The surface this nanobody covers is a patch of strands and loops, largely hydrophobic in the middle, with an acidic helix on one side and arginines on the other. It belongs to a peptidase S24/S26A/S26B/S26C domain-containing protein from Rhizobiaceae. All structures and binding outcomes here were computed, and none has been checked by experiment.

Target: MCSIIETIPPENFLSPRFRVHPVMGDAMEPTFRGGRDYALLAPVTSYRGEGIYLVNIGAGVDLFRVCSAFDGKGGLRLSQENPRCETLSVSLEHFDDVVIAIVIADIRPRDERFLRQS

Starting nanobody: EVQLLESGGGLVQPGGSLRLSCAASGFTISSYIMSWVRQAPGKGPEWVSGIGRSRGTTYYADSVKGRFTISRDNSKNTLYLQMNSLRAEDTAVYYCARISPYGSDSDNGIDYRGQGTLVTVSS

Modelled complex:
Amino acid sequence: MCSIIETIPPENFLSPRFRVHPVMGDAMEPTFRGGRDYALLAPVTSYRGEGIYLVNIGAGVDLFRVCSAFDGKGGLRLSQENPRCETLSVSLEHFDDVVIAIVIADIRPRDERFLRQS
Amino acid sequence: EVQLLESGGGLVQPGGSLRLSCAASGFTISSYIMSWVRQAPGKGPEWVSGIGRSRGTTYYADSVKGRFTISRDNSKNTLYLQMNSLRAEDTAVYYCARISPYGSDSDNGIDYRGQGTLVTVSS
Repeated sequence: MCSIIETIPPENFLSPRFRVHPVMGDAMEPTFRGGRDYALLAPVTSYRGEGIYLVNIGAGVDLFRVCSAFDGKGGLRLSQENPRCETLSVSLEHFDDVVIAIVIADIRPRDERFLRQS
Repeated sequence: EVQLLESGGGLVQPGGSLRLSCAASGFTISSYIMSWVRQAPGKGPEWVSGIGRSRGTTYYADSVKGRFTISRDNSKNTLYLQMNSLRAEDTAVYYCARISPYGSDSDNGIDYRGQGTLVTVSS
């Protein structure tokens, strides 16, 4: 008997709960190529562990890598992938108040012709 | 249907103060992240301030910190922006905006905004 590898049902990727977010600028380089790559978002209203999140903080809505600040208070460190960009520290309570979504997948188009209107 | 109606704009001298209001209908304001965005003549939109959901966590652009205060009155379903120590560079149309709860594919995550209220600071 062969082992069975369970995959995610492909239709789950097309859920209307998700949004495709274009990544602009160089703040998330090299993880996302600015102006070319996209992030698949799932809505959340709380911290769900280390990941990349869409957050309304500072210059509006933007993507941050988020992890524990290890401050004994449950605080979080928000950073961007480009090392030239600044980092932020926020409390867990404040993060939960302004978080919008978590990135669940990267979308790197191969052939943009099929994604553009004719 | 969601509506946002800004008011309180006008002409003011440098150093003066104004309070903008945004009456919201069709949704409960404290269930959403809300913001103020401004657009000066010939410039792109600039985020000014935001307020979080039920806890009301506030954030400000560096250009307005210490001078502007975002607040809301949940019993009146109304968002406010108190603007003090106004400068000529604060001249803009100010928009009240609701941030999409599902993420954004355009325009700083805004799913609804009002028609705006003009603030003019004479130099």

Numbering is sequential along each chain, with no antibody scheme applied. At the start, the binder's CDR2 loop hydrogen-bonded around target Asp97, while CDR3 reached toward target Arg19 and Pro43. This was the first working design.

## Variant 1: Two acids and a ring

Were the binder to take on Arg53→Glu, Gly56→Tyr and Tyr102→Asp, the predicted result would be a large loss of binding. Arg53 had hydrogen-bonded to the target backbone at Asp96 and Val99, Gly56's backbone had bonded to target Asp97, and Tyr102 had rested on target Arg19 and Pro43. The variant could not be placed reliably. Glu53 may have been repelled by the acidic helix, though no single change can be blamed.

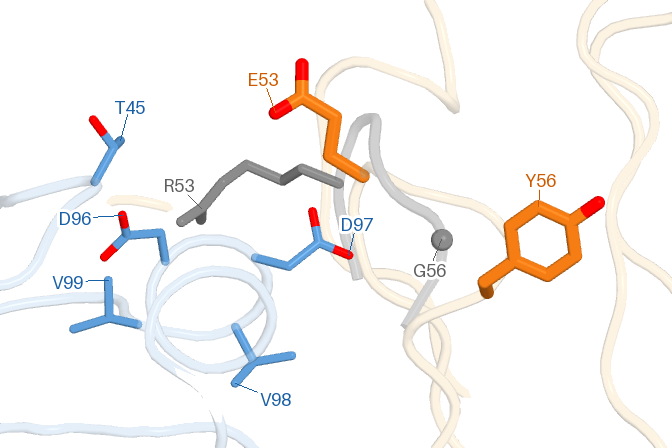
Arg53→Glu and Gly56→Tyr laid onto the earlier pose near target Asp96 and Asp97, with old side chains gray, new ones orange and target residues blue. These views use one predicted model apiece and draw its polar contacts as dashes; the text follows the consensus of the predictions, so the two can differ.

## Variant 2: Asparagine at 52

Engineered into the working design, Gly52→Asn sharply loosened predicted binding. The glycine had grazed target Asp97 and Val98, and with asparagine no dependable pose emerged. There was probably too little room for the side chain where CDR2 met the helix.

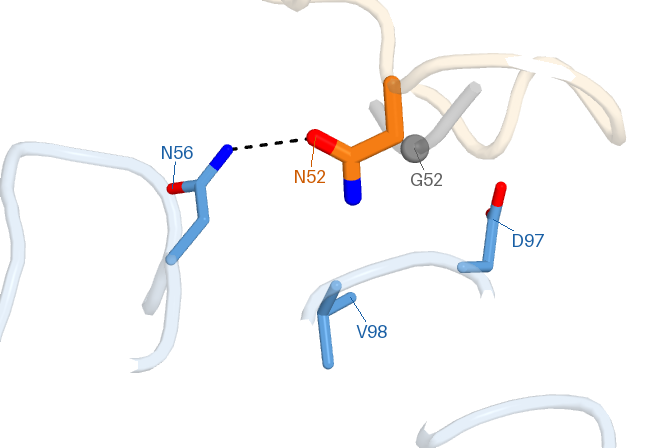
Gly52→Asn beside target Asn56, Asp97 and Val98.

## Variant 3: Glutamate at 102

The next change was Tyr102→Glu, and modelled binding stayed about the same. Glutamate kept the tyrosine's contact with target Arg19 but gave up Pro43. An acid beside arginine may have made up for the missing ring. The starting sequence remained the working design.

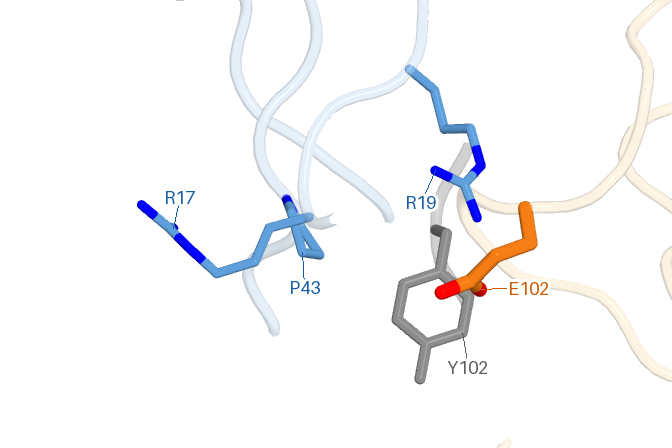
Tyr102→Glu with target Arg17, Arg19 and Pro43.

## Variant 4: Bulk in two loops

Against the target, Gly52→Asn, Pro101→Met and Gly103→Leu made for a far worse predicted binder. Pro101 had lightly touched target Pro43 and Ile100, and Gly103 had skimmed target Leu54 and Ile100. No reliable pose was found afterward. Asn52 had done as much alone, so the result said little about the CDR3 changes.

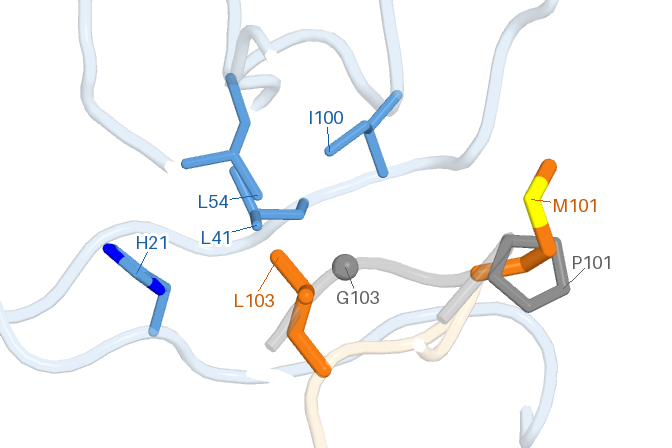
Gly103→Leu and Pro101→Met near target His21, Leu41, Leu54 and Ile100.

## Variant 5: Removing two hydroxyls

For Thr57→Ile with Tyr102→Phe, the computed effect on binding was favorable. Isoleucine gave up threonine's side-chain hydrogen bond to target Asp97 but kept the backbone bond and the packing against target His94 and Asp97. Phe102 added target Arg17 to the ring's contacts, and neighboring Pro101 settled onto target Pro43 and Ile100. Closer CDR3 packing may have helped, but the changes came as a pair. Both were carried forward.

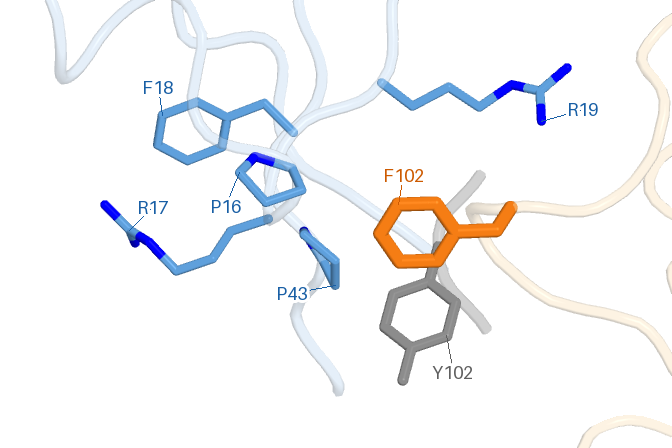
Tyr102→Phe among target Arg17, Phe18, Arg19 and Pro43.

## Variant 6: Glycine at 55

Variant Arg55→Gly behaved as an improved binder in the prediction. Arginine had lain against target Glu93 and Asp97, seemingly a good charge match, whereas glycine hardly reached Asp97. Its neighbors gained, however: Ser54 added a hydrogen bond to target Asp97, binder Ile57 reached target Val98, and Tyr59 met target Gly58. Glycine plausibly let the loop seat more closely, and it joined the working design.

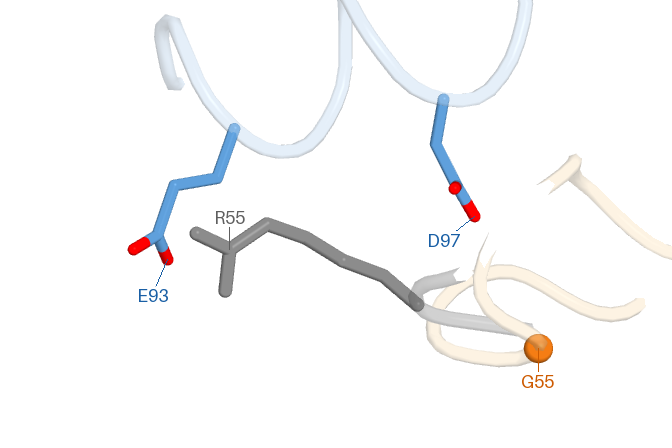
Arg55→Gly beside target Glu93 and Asp97.

## Variant 7: A pair of histidines

Were the binder to adopt Ile57→His and Asp105→His, little change in binding would be expected. His57 hydrogen-bonded to target Glu93 and Asp97 but lost isoleucine's backbone bond and its contact with target Val98. His105 lay against target His21, Pro22 and Met24, where aspartate had scarcely reached. Hydrogen bonds lost at binder Trp47, Gly56 and Tyr59 may have offset these gains. Neither change was kept.

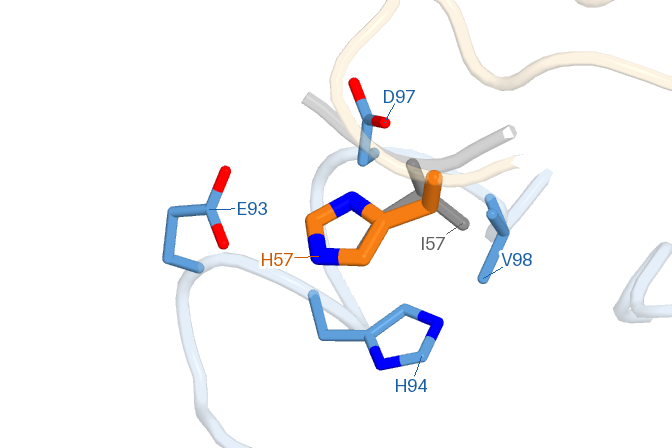
Ile57→His with target Glu93, His94, Asp97 and Val98.

## Variant 8: Lysine and alanine in CDR3

Built into the working design, Ser100→Lys and Phe102→Ala weakened predicted binding. Lysine, like serine, only brushed target Ile100. Phenylalanine had covered target Arg17, Phe18, Arg19 and Pro43, and alanine retained just Pro43. Between the two changes, Pro101 slipped off target Ile100 and Ala101, suggesting that one or both had unsettled the loop.

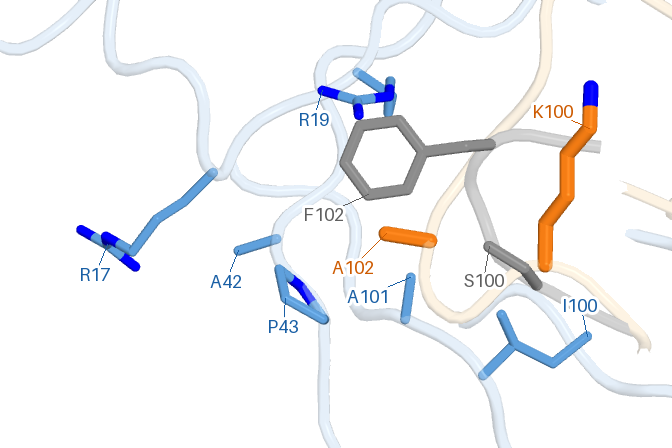
Phe102→Ala and Ser100→Lys near target Arg19, Pro43 and Ile100, with the old binder laid onto the new pose.

## Variant 9: Reshaping CDR3

The binder received Pro101→Val, Asn108→Gly and Gly109→Phe, and the modelled outcome was an improvement. Val101 kept proline's backbone hydrogen bond to target Arg19 and traded packing on target Ile100 for Arg19 and Leu41. Gly108 surrendered asparagine's bond to the backbone of target Ala59. Phe109 spread across target His21, Leu54 and Val61, where glycine had only grazed Val61. Covering more hydrophobic surface likely helped, though no change was tested alone. All three entered the working design.

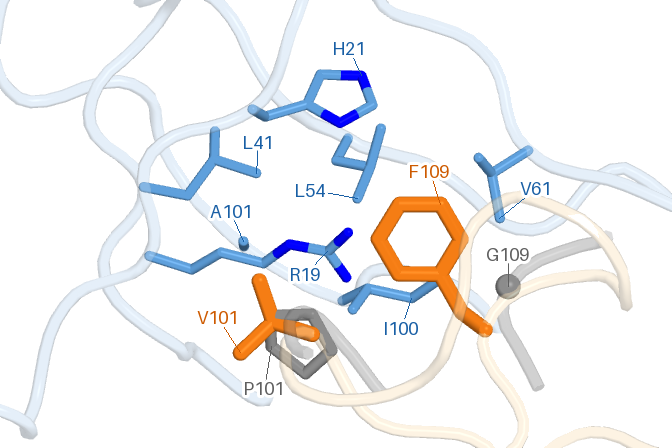
Pro101→Val and Gly109→Phe with target Arg19, His21, Leu41, Leu54 and Val61.

## Variant 10: Larger residues at 100 and 108

Ser100→Arg with Gly108→Leu had an unfavorable effect on predicted binding. Serine had skimmed target Ile100, and glycine target Ala59 and Val61, but neither replacement found a lasting contact. Binder Val101 also came away from target Leu41 and Ala101. As with lysine, a long basic residue at 100 may have disturbed its neighbor, although leucine could have contributed.

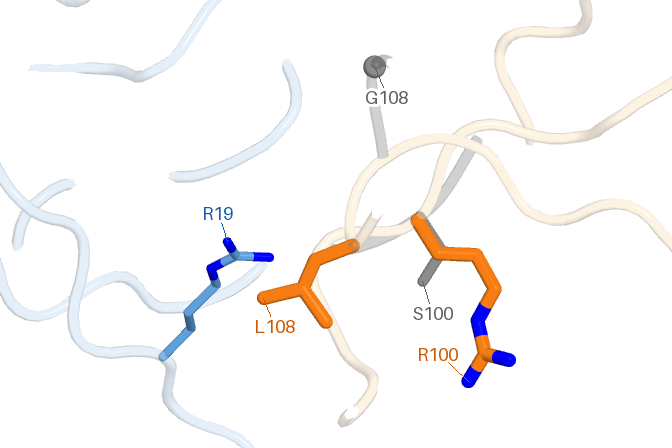
Gly108→Leu and Ser100→Arg with target Arg19, the old binder laid onto the new pose.

## Variant 11: Replacing two aromatics

Variant Tyr59→Val plus Phe102→Ser was modelled as a severely compromised binder. Tyrosine had hydrogen-bonded to the backbone of target Asn56 and leaned on target Ile57, Gly58 and Val98, while valine reached only Gly58. Ser102 made a backbone bond to target Arg19 but lost the ring's packing, and binder Gly56 and Val101 lost their backbone bonds. Since position 102 had accepted glutamate, shortening Tyr59 seemed the likelier cause.

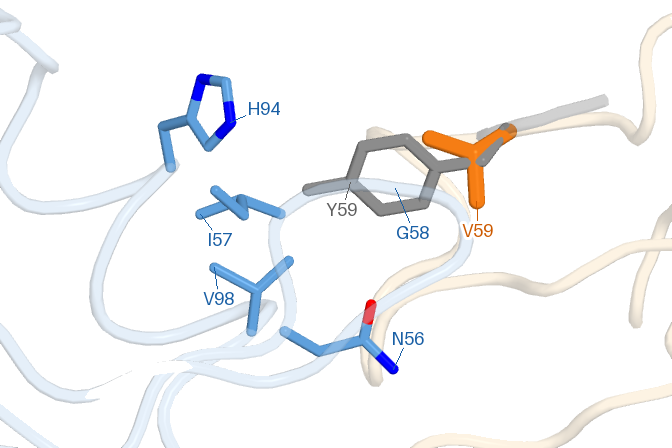
Tyr59→Val near target Asn56, Ile57, Gly58 and Val98.

## Variant 12: Alanine at 102, tyrosine at 109

With Phe102→Ala and Phe109→Tyr, the expected result was essentially unchanged binding. Ala102 shed the ring's contacts, keeping only a faint touch on target Arg19. Tyr109 preserved phenylalanine's packing and added a hydrogen bond to target His21. Either that bond compensated, or the ring at 102 mattered less than its contacts implied. The working design kept both phenylalanines.

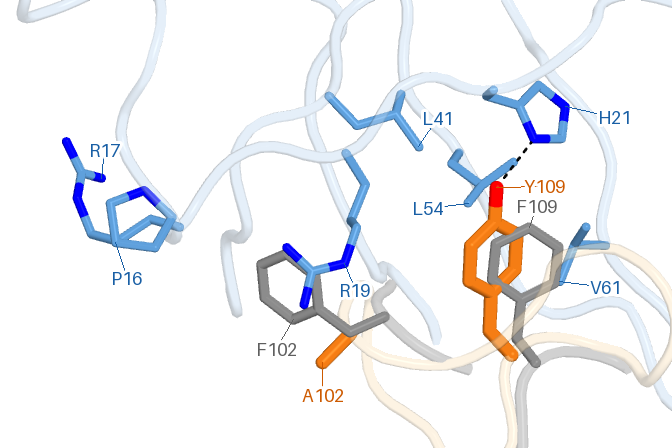
Phe109→Tyr and Phe102→Ala with target Arg17, Arg19, His21, Leu54 and Val61.

## Variant 13: Methionine at 109

Introduced alone, Phe109→Met roughly preserved predicted binding. Methionine held on to target Val61 but not His21 or Leu54, and Phe102 lost touch with target Phe18. A hydrophobic side chain reaching Val61 may have been enough here. The change was not adopted.

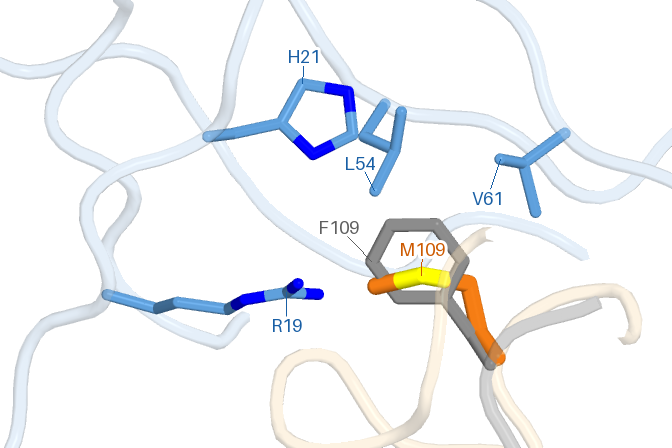
Phe109→Met with target His21, Leu54 and Val61.

## Variant 14: Polar groups in CDR1 and CDR3

The changes were Ser31→Asp and Phe102→Tyr, and computed binding stayed about level. Binder residue 31 remained at the fringe, just brushing target Thr45. Tyr102 gained a hydrogen bond to the backbone of target Arg17 while losing target Phe18 and Pro43, apparently an even trade. Neither was carried forward.

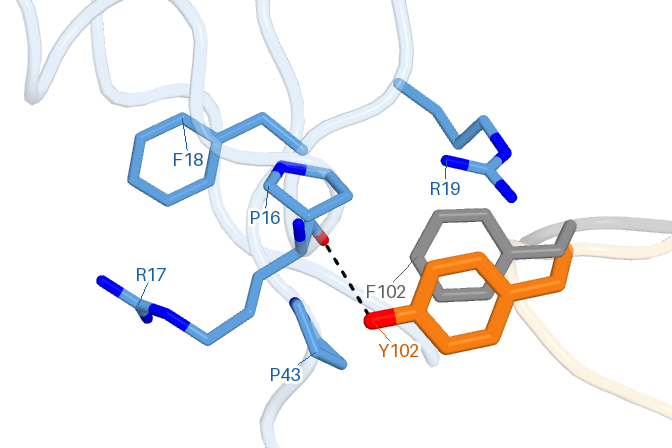
Phe102→Tyr among target Arg17, Phe18, Arg19 and Pro43.

## Variant 15: Back to threonine at 57

Ile57→Thr made for a practically unchanged predicted binder. Threonine regained its side-chain hydrogen bond to target Asp97 and kept contact with Val98, but let go of His94. This hinted that the earlier paired gain owed more to Phe102, though the surrounding sequence had since changed and tyrosine there had just fared similarly. Isoleucine stayed.

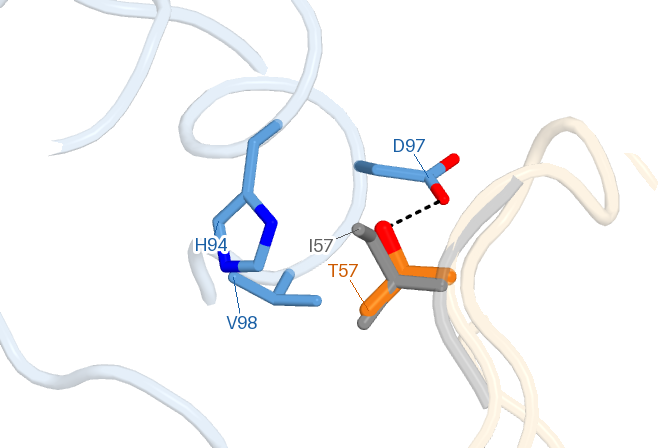
Ile57→Thr beside target His94, Asp97 and Val98.

## Variant 16: Positions 55, 57 and 109

For Gly55→Arg, Ile57→Leu and Phe109→Tyr, the predicted effect on binding was strongly unfavorable. Arg55 again lay against target Glu93 and Asp97, while Ser54 lost its side-chain bond to Asp97. Leu57 missed target Val98, and Tyr59 lost its hold on target Asn56 and Ile57. Tyr109 bonded to target His21 as before. The trouble therefore probably lay in CDR2, consistent with the earlier benefit of removing Arg55.

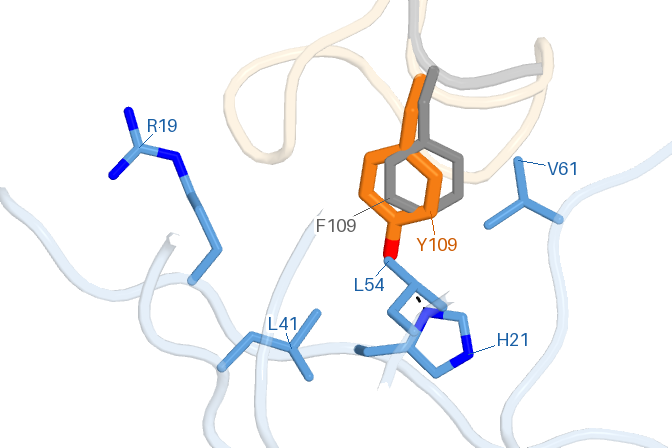
Phe109→Tyr with target His21, Leu41, Leu54 and Val61.

## Variant 17: Leucine at 99

Variant Ile99→Leu was predicted to bind about as well as the working design. Isoleucine had made only glancing contact with target Asn56 and Ile100, and leucine grazed Asn56 alone. So mild a swap presumably had little to disturb, and it was not kept.

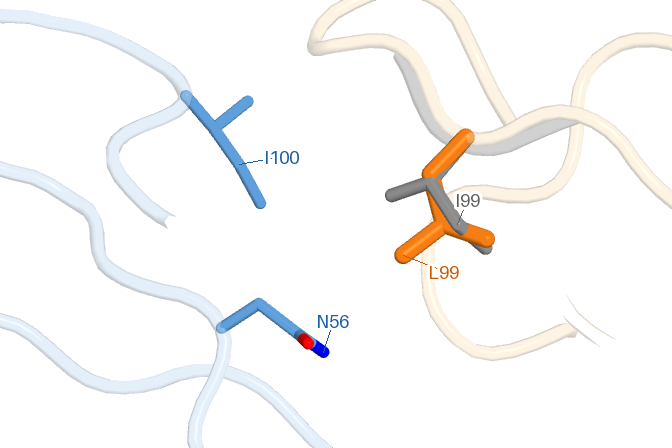
Ile99→Leu near target Asn56 and Ile100.

## The resulting design

The best design was variant 9, carrying Arg55→Gly, Thr57→Ile, Pro101→Val, Tyr102→Phe, Asn108→Gly and Gly109→Phe. It was predicted to bind far better than the start, with a confidently modelled interface.

Final nanobody: EVQLLESGGGLVQPGGSLRLSCAASGFTISSYIMSWVRQAPGKGPEWVSGIGRSGGITYYADSVKGRFTISRDNSKNTLYLQMNSLRAEDTAVYYCARISVFGSDSDGFIDYRGQGTLVTVSS

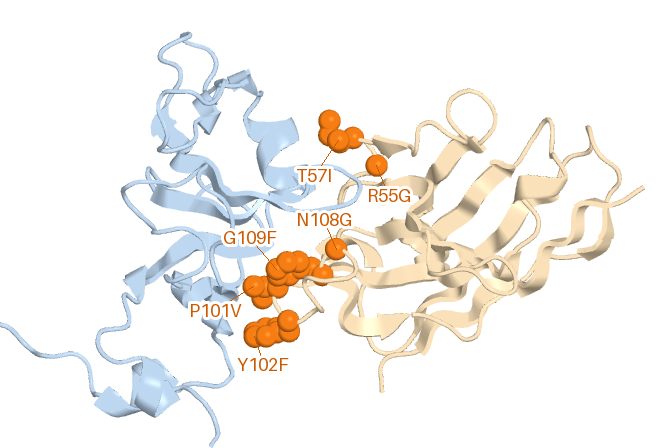
The whole final complex, with the target pale blue, the binder pale orange and side chains that differ from the start as orange spheres.

## What this target wants

The predictions favored a CDR2 fitted closely around target Asp97, with hydrogen bonds from binder Arg53, Ser54, Gly56 and residue 57, mostly through their backbones. Glycine was preferred at binder positions 52 and 55, while isoleucine or threonine served at 57. Alongside, binder Trp47 and Tyr59 supplied aromatic packing and bonds to the target backbone, and Ile33 rested on target Asn56 and Val98.

In CDR3, they favored backbone bonds to target Arg19 together with hydrophobic cover: valine at 101 against target Leu41 and Pro43, and phenylalanine or methionine at 109 against target Val61. Phenylalanine packed broadly at 102, but that position was fairly tolerant.

The clearest things to avoid were asparagine at binder position 52 and arginine at 55. Combined changes also cautioned against an acid at 53, bulk at 56, a shortened Tyr59 and long basic side chains at 100. Throughout, a side chain's effect on its neighbors often seemed to matter as much to predicted binding as its own contacts.